Side-chain replacements in a minibinder against a cytochrome c-550-like protein

The target was the cytochrome c-550-like protein of Synechococcus sp.: RIDPYVSHYLRTTEPIELPWDAEGHMLTFTPEQLTDGKNRFQSACLNCHVGGSTLPAPNISLSLKDLRGATPPRDTIQALVEYQRDPRSYDGTEVSYGCRPVPPSWMDDEALRNLAAFILRAAQVAPGWGSNAIGGG

The starting design was a 72-residue minibinder: SEEERERQETLRQLKAIREKLREKVRDGEMDNPENVRQLFKIIDSLEKKAKRGEVTEEVPFYTYDLMLFMFQ

Every structure and outcome here came from computation, not from a laboratory measurement.

Binder helix 2 lay against a target loop carrying L55, P56 and A57, and also reached target I134. Binder helix 3 crossed target V50 and G51, meeting the target's Y5, Y9, P127 and W129 as well as its Q42, L46 and N47. The site thus offered both nonpolar side chains and exposed backbone. Each step was made on the running best, initially the starting design, and compared with it.

Step 1. E34I+N35I+Q38N+D65S replaced three binder residues resting on target P56 and an aspartate hydrogen-bonded to target Y5 and the G51 backbone. The combination was predicted to destabilize the complex severely and was dropped. No reliable pose emerged, so loss of the aspartate's bonds was only one possible cause.

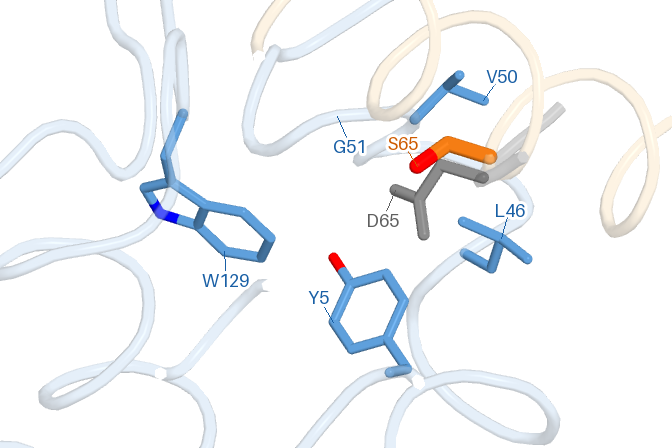
D65S near target Y5, V50 and G51, with the old side chain gray, the new one orange and target residues blue. Here and below, any dashes link polar atoms that lie close in one sampled model; the discussion ignores those that don't recur across predictions.

Step 2. E34I+D65E altered one contact with target P56 and the same aspartate. The pair was judged likely to hurt and was not kept. Binder I34 still touched target P56, and E65 retained both hydrogen bonds but left target V50. The longer acid may have fitted less neatly here, although neither replacement was tested alone.

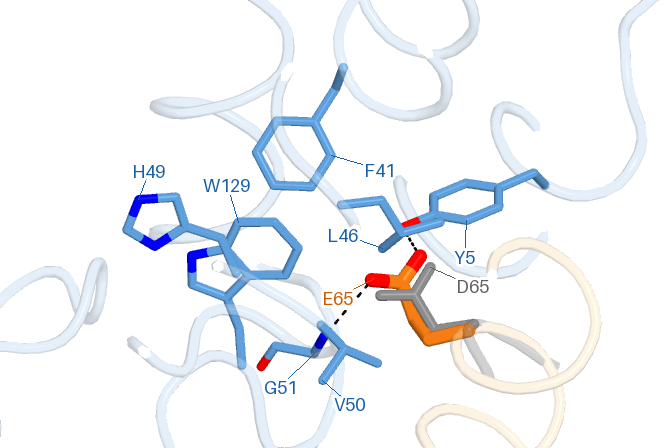
D65E beside target Y5, V50 and G51.

Step 3. In N32M+Y62I, the asparagine had only grazed target P56, whereas the tyrosine had touched target V50, G51 and I134 and bonded to the V50 backbone. Predicted stability was about unchanged, and the running best stood. Binder I62 met target G128 and I134, while binder S45 gained a bond to the target G135 backbone, perhaps offsetting the one lost.

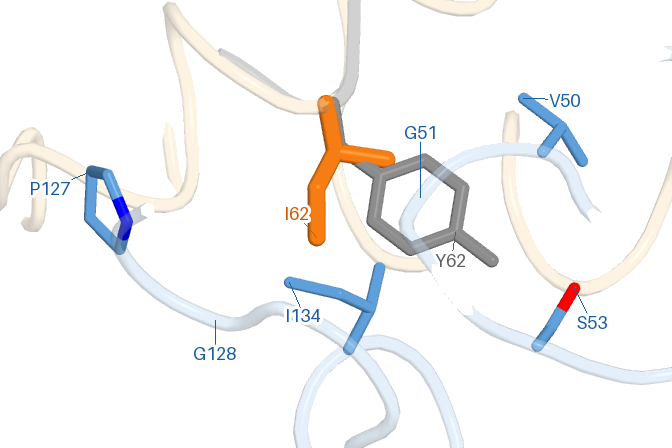
Y62I among target V50, G51, G128 and I134.

Step 4. N35F+E57F+F61M+L68Y changed binder residues that touched, respectively, target P56, P127, the aromatic cluster of Y5, Y9 and W129, and Y5 with Q42. It was expected to hurt greatly and was discarded. Both new phenylalanines spread over more of the target, but binder M61 lost target A126 and P127. Added bulk elsewhere may not have compensated for the missing ring.

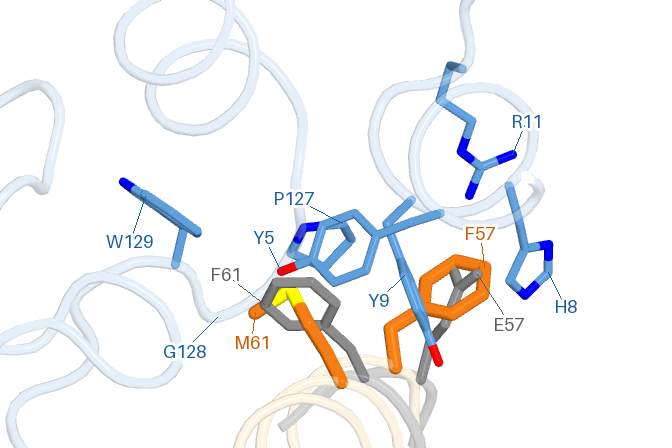
F61M and E57F near target Y5, Y9, P127 and W129.

Step 5. D65V+Q72N replaced the aspartate bridging target Y5 and G51, and a terminal glutamine that brushed target Q42. Strong destabilization was predicted, with no dependable pose, and the pair was rejected. Valine's side chain cannot accept hydrogen bonds, which made it the likelier cause.

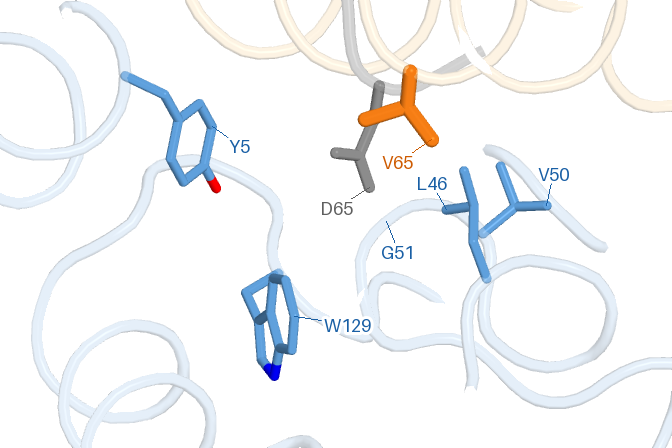
D65V beside target Y5, V50 and G51.

Step 6. L66Y+F69M exchanged a leucine lying on target V50 and a phenylalanine lying on target L46 and N47. This was expected to hurt badly and was set aside. The binder could not be placed with confidence; a tyrosine may have been too large for the leucine's space.

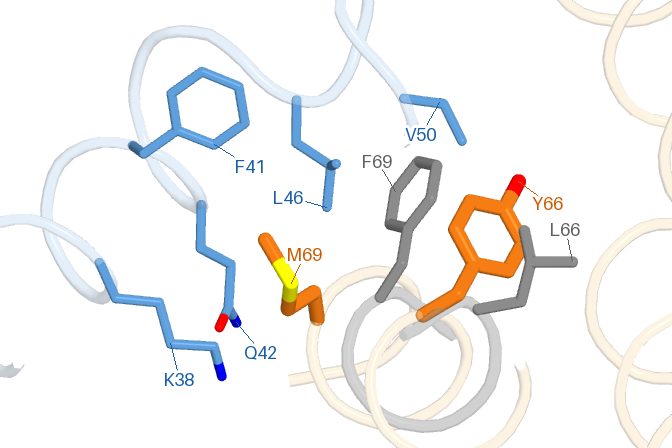
F69M and L66Y near target Q42, L46 and V50, with the old binder laid onto the new pose.

Step 7. S45K+Y64F involved a serine just reaching target A133 and I134 and a tyrosine against target Y5 and Y9. The prediction was essentially neutral, so the running best remained. Binder K45 settled on target I134, and F64 kept both aromatic partners, suggesting that the hydroxyl mattered little.

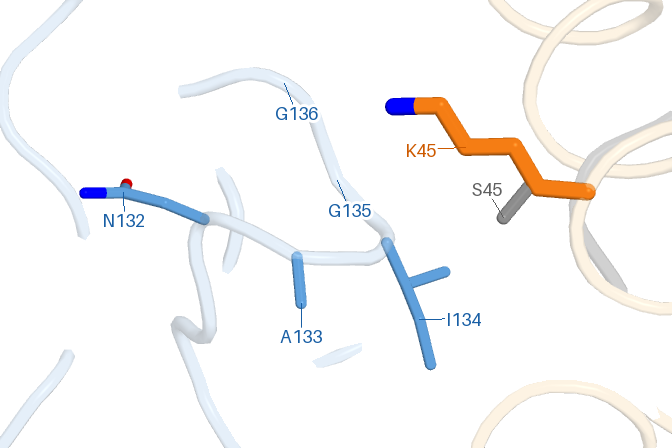
S45K beside target A133, I134 and G135.

Step 8. K49Y+D65S changed a lysine at the fringe of target A133 and I134, along with the aspartate bonded to target Y5 and G51. The pair was predicted to destabilize the complex greatly and was abandoned. No trustworthy pose resulted, but serine was plausibly too short to span the aspartate's partners.

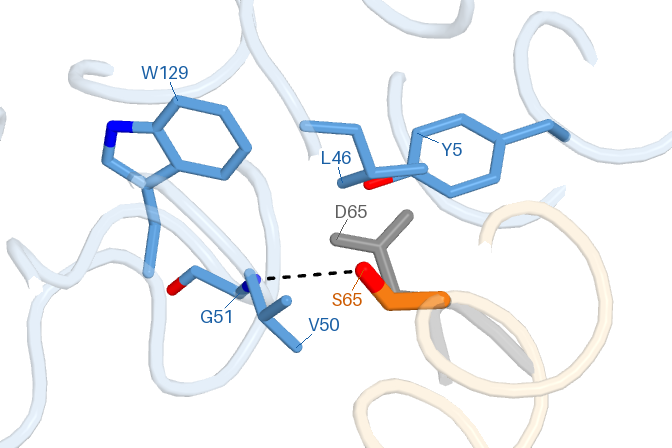
D65S near target Y5, G51 and W129.

Step 9. Q38I+E58S+Y62H+F69H altered binder contacts across the site, in turn with target P56 and A57, with I134, with V50, G51 and I134, and with L46 and N47. It was expected to hurt severely and was not retained. The pose was uncertain, though two polar histidines may have covered the nonpolar surface poorly.

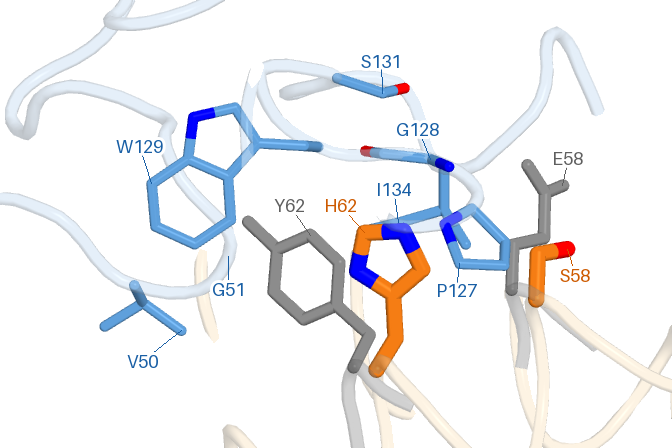
Y62H and E58S near target V50, G51, S131 and I134.

Step 10. In Q38N+I42M+S45K+F69L, the glutamine had contacted target P56 and A57, the isoleucine and serine had skimmed target I134, and the phenylalanine had covered target L46 and N47. The set was predicted to stabilize the complex and became the running best. Binder N38 lay on target L55 and P56, M42 reached target V50, K45 met target I134, and L69 kept its predecessor's partners. Binder Y62 traded its bond to target V50 for backbone bonds to G51 and G128. Fuller nonpolar packing probably contributed, but no single replacement could be credited.

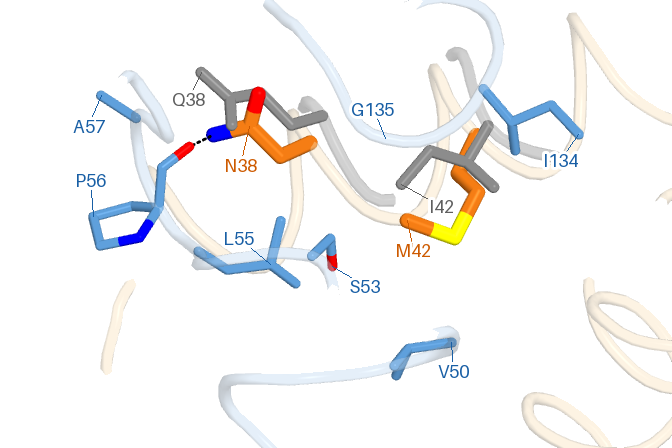
Q38N and I42M near target V50, L55, P56 and I134.

Step 11. N35V+N38M+F61M+D65L replaced two asparagines on target L55 and P56, the phenylalanine in the target's aromatic cluster, and the bridging aspartate. A large destabilization was predicted, and the running best stood. Binder L65 touched target Y5 without either hydrogen bond, and M61 lost target P127 and W129, among others. Either loss could have been decisive.

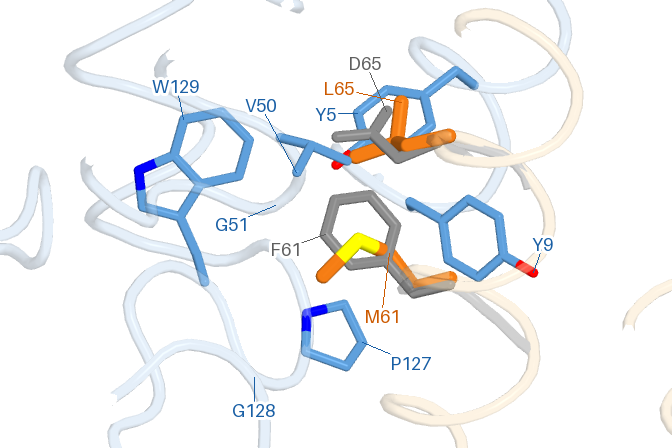
F61M and D65L among target Y5, Y9, G51 and W129.

Step 12. Q8R+D31N+N35I+D65S changed two binder residues with no lasting target contact, an asparagine on target L55 and P56, and the aspartate. It was expected to hurt greatly and was dropped. Binder I35 preserved the asparagine's contacts, whereas S65 hardly reached target Y5 or G51, pointing to the broken bridge as the likely cause.

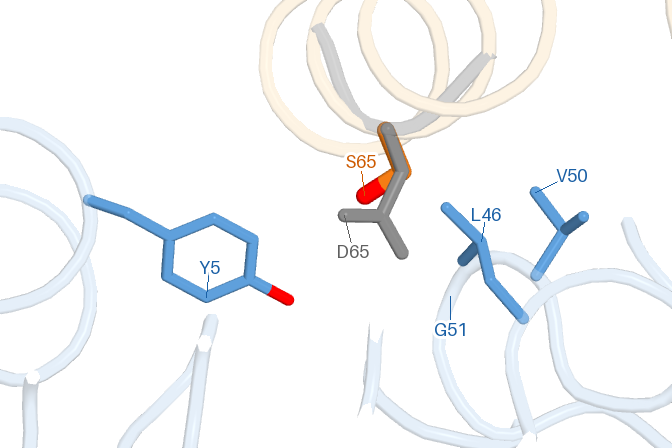
D65S beside target Y5, L46, V50 and G51.

Step 13. In L39W+M42W+P60I+Y62N, the first two residues had rested on target L55 and V50, the proline had grazed target Y9, and the tyrosine had bonded to the target backbone at G51, G128, G130 and S131. Severe destabilization was predicted, and the variant was discarded. With no credible pose, crowding by the tryptophans could not be distinguished from the other changes.

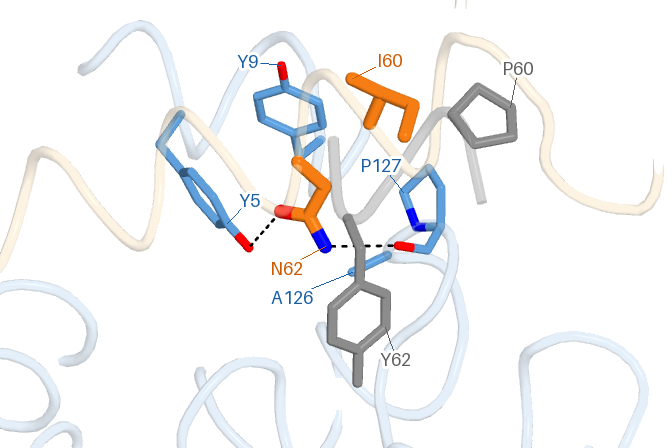
Y62N and P60I with target Y5, Y9, A126 and P127, the old binder laid onto the new pose.

Step 14. N38R+Y62W replaced the asparagine on target L55 and P56 and the tyrosine between the target's G51 and G128 loops. The pair was expected to help and was carried forward. Binder R38 bonded to the backbone of target T54 and G135, while W62 kept the bond to target G128 and added contact with G135. Arginine's long reach toward backbone carbonyls offered one plausible explanation.

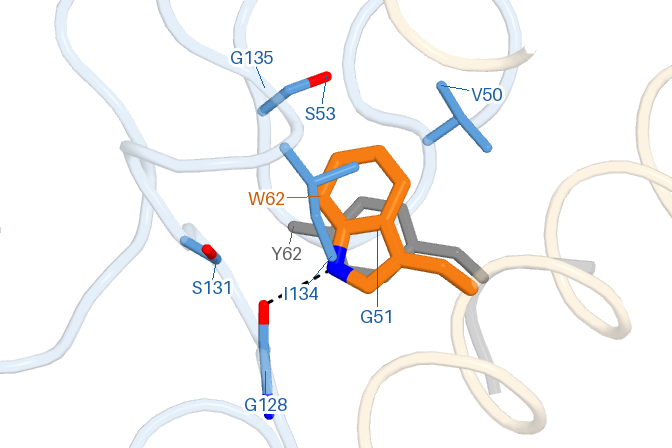
Y62W among target V50, G51, G128, I134 and G135.

Step 15. N35I+W62Y changed an asparagine now touching only target L55 and the tryptophan bonded to target G128. It was expected neither to help nor to hurt appreciably, and was not adopted. Binder I35 stayed on target L55, and Y62 recovered its wider set of backbone bonds. Either ring seemed acceptable, hinting that the arginine had supplied the preceding gain.

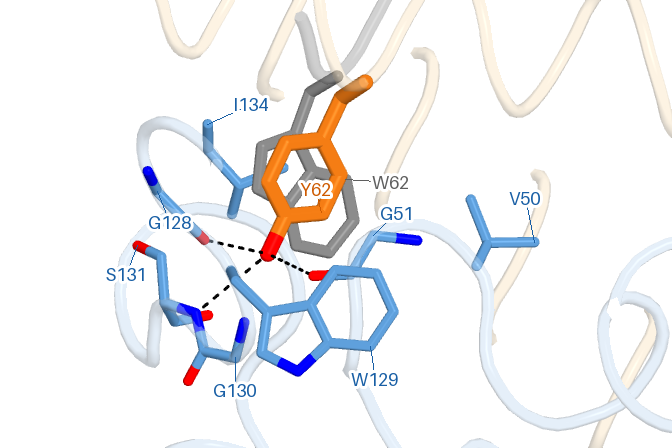
W62Y near target G51, G128, G130 and S131.

Step 16. In N35W+E57L+W62I+L68N, the asparagine had touched target L55, the glutamate had formed a salt bridge with target R11, the tryptophan had spanned target V50 to I134, and the leucine had lain on target Y5. The set was predicted to destabilize the complex and was rejected. The salt bridge vanished, binder I62 covered less, N68 scarcely made contact, and R38 lost its backbone bonds. Since isoleucine had been tolerated in step 3, the losses may have been cumulative.

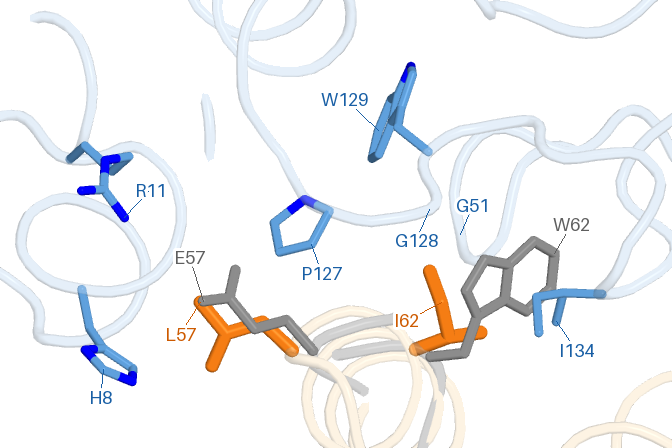
W62I and E57L near target R11, G51, P127 and I134.

Step 17. K41L+L46Q+L66F+L69M replaced a lysine bonded to the target G137 backbone and three leucines that together covered target I134, V50, L46 and N47. It was expected to hurt badly, gave no reliable pose and was dropped. As in step 6, a ring at binder position 66 accompanied methionine at 69, so crowding was plausible but unproven.

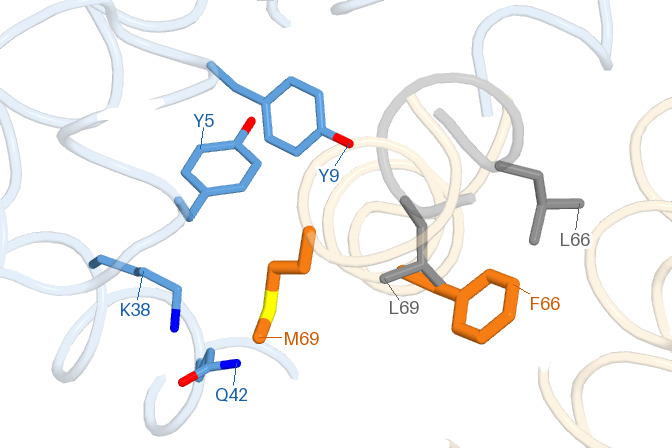
L69M and L66F with target Y5, Y9, K38 and Q42, the old binder laid onto the new pose.

Step 18. In E34I+N35I+P60K+W62Y, the glutamate had lacked a steady partner, the asparagine had touched target L55, the proline had brushed target Y9, and the tryptophan had bonded to target G128. A slight stabilization was predicted, making this the running best. Both isoleucines met target P56, K60 remained peripheral, and Y62 bonded to the backbone of target G51, G128 and S131. Binder E57 and E58 gained bonds to target H8 and S131. Given the neutral step 15, E34I or P60K may have tipped the balance.

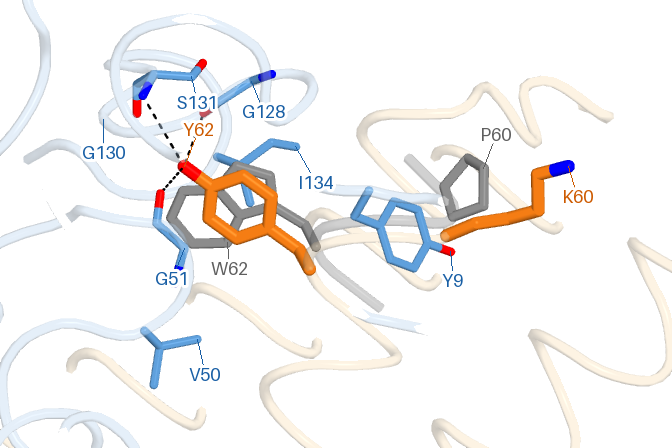
W62Y and P60K near target Y9, G51, G128 and S131.

Step 19. M42I+D65E changed the methionine on target V50 and the aspartate bridging target Y5 and G51. Predicted stability hardly moved, and the running best was retained. Binder I42 turned to target I134 and G135, while E65 preserved both hydrogen bonds, probably explaining why it was tolerated.

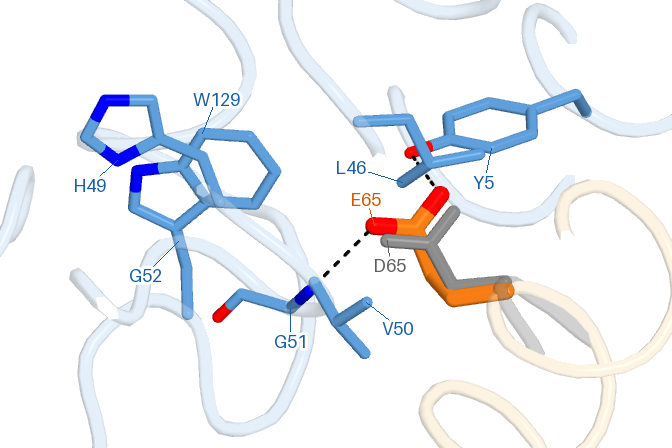
D65E beside target Y5, L46, V50 and G51.

The best design overall was that of step 18: SEEERERQETLRQLKAIREKLREKVRDGEMDNPIIVRRLFKMIDKLEKKAKRGEVTEEVKFYTYDLMLLMFQ

It differed from the start by E34I+N35I+Q38R+I42M+S45K+P60K+F69L and was predicted to form a far more stable complex, with a confidently modelled interface.

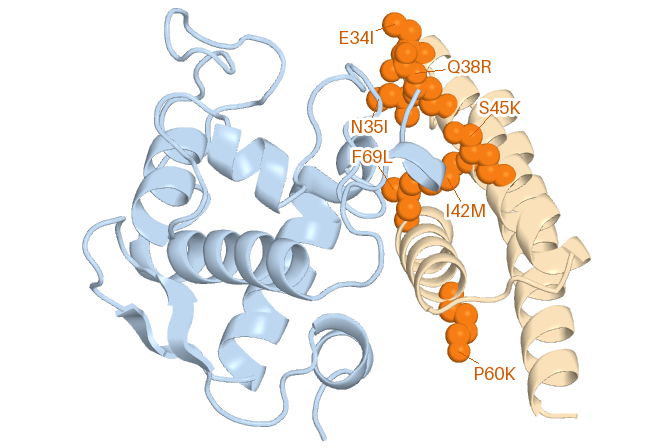
The final complex, with the target pale blue, the binder pale orange and side chains differing from the start as orange spheres.

The predictions most consistently favored a carboxylate at binder position 65, bridging target Y5 and the G51 backbone. Aspartate was the safer choice, while glutamate appeared in one neutral and one probably poorer variant. Nearby, they favored phenylalanine at binder 61 against target Y5, Y9, P127 and W129, and tyrosine or tryptophan at binder 62 to combine packing with backbone bonds, though isoleucine was once tolerated. Leucines at binder 66, 68 and 69 and an aromatic ring at 64 completed that face.

On binder helix 2, the favored combination placed isoleucines at 34 and 35 over target L55 and P56, arginine at 38 within reach of the target backbone, methionine or isoleucine at 42, and lysine at 45 along target I134. The replacements to avoid were serine, valine or leucine at binder 65, methionine at 61, histidine or asparagine at 62, and a ring at 66 paired with methionine at 69. All came with other replacements, so their individual costs remained inferences.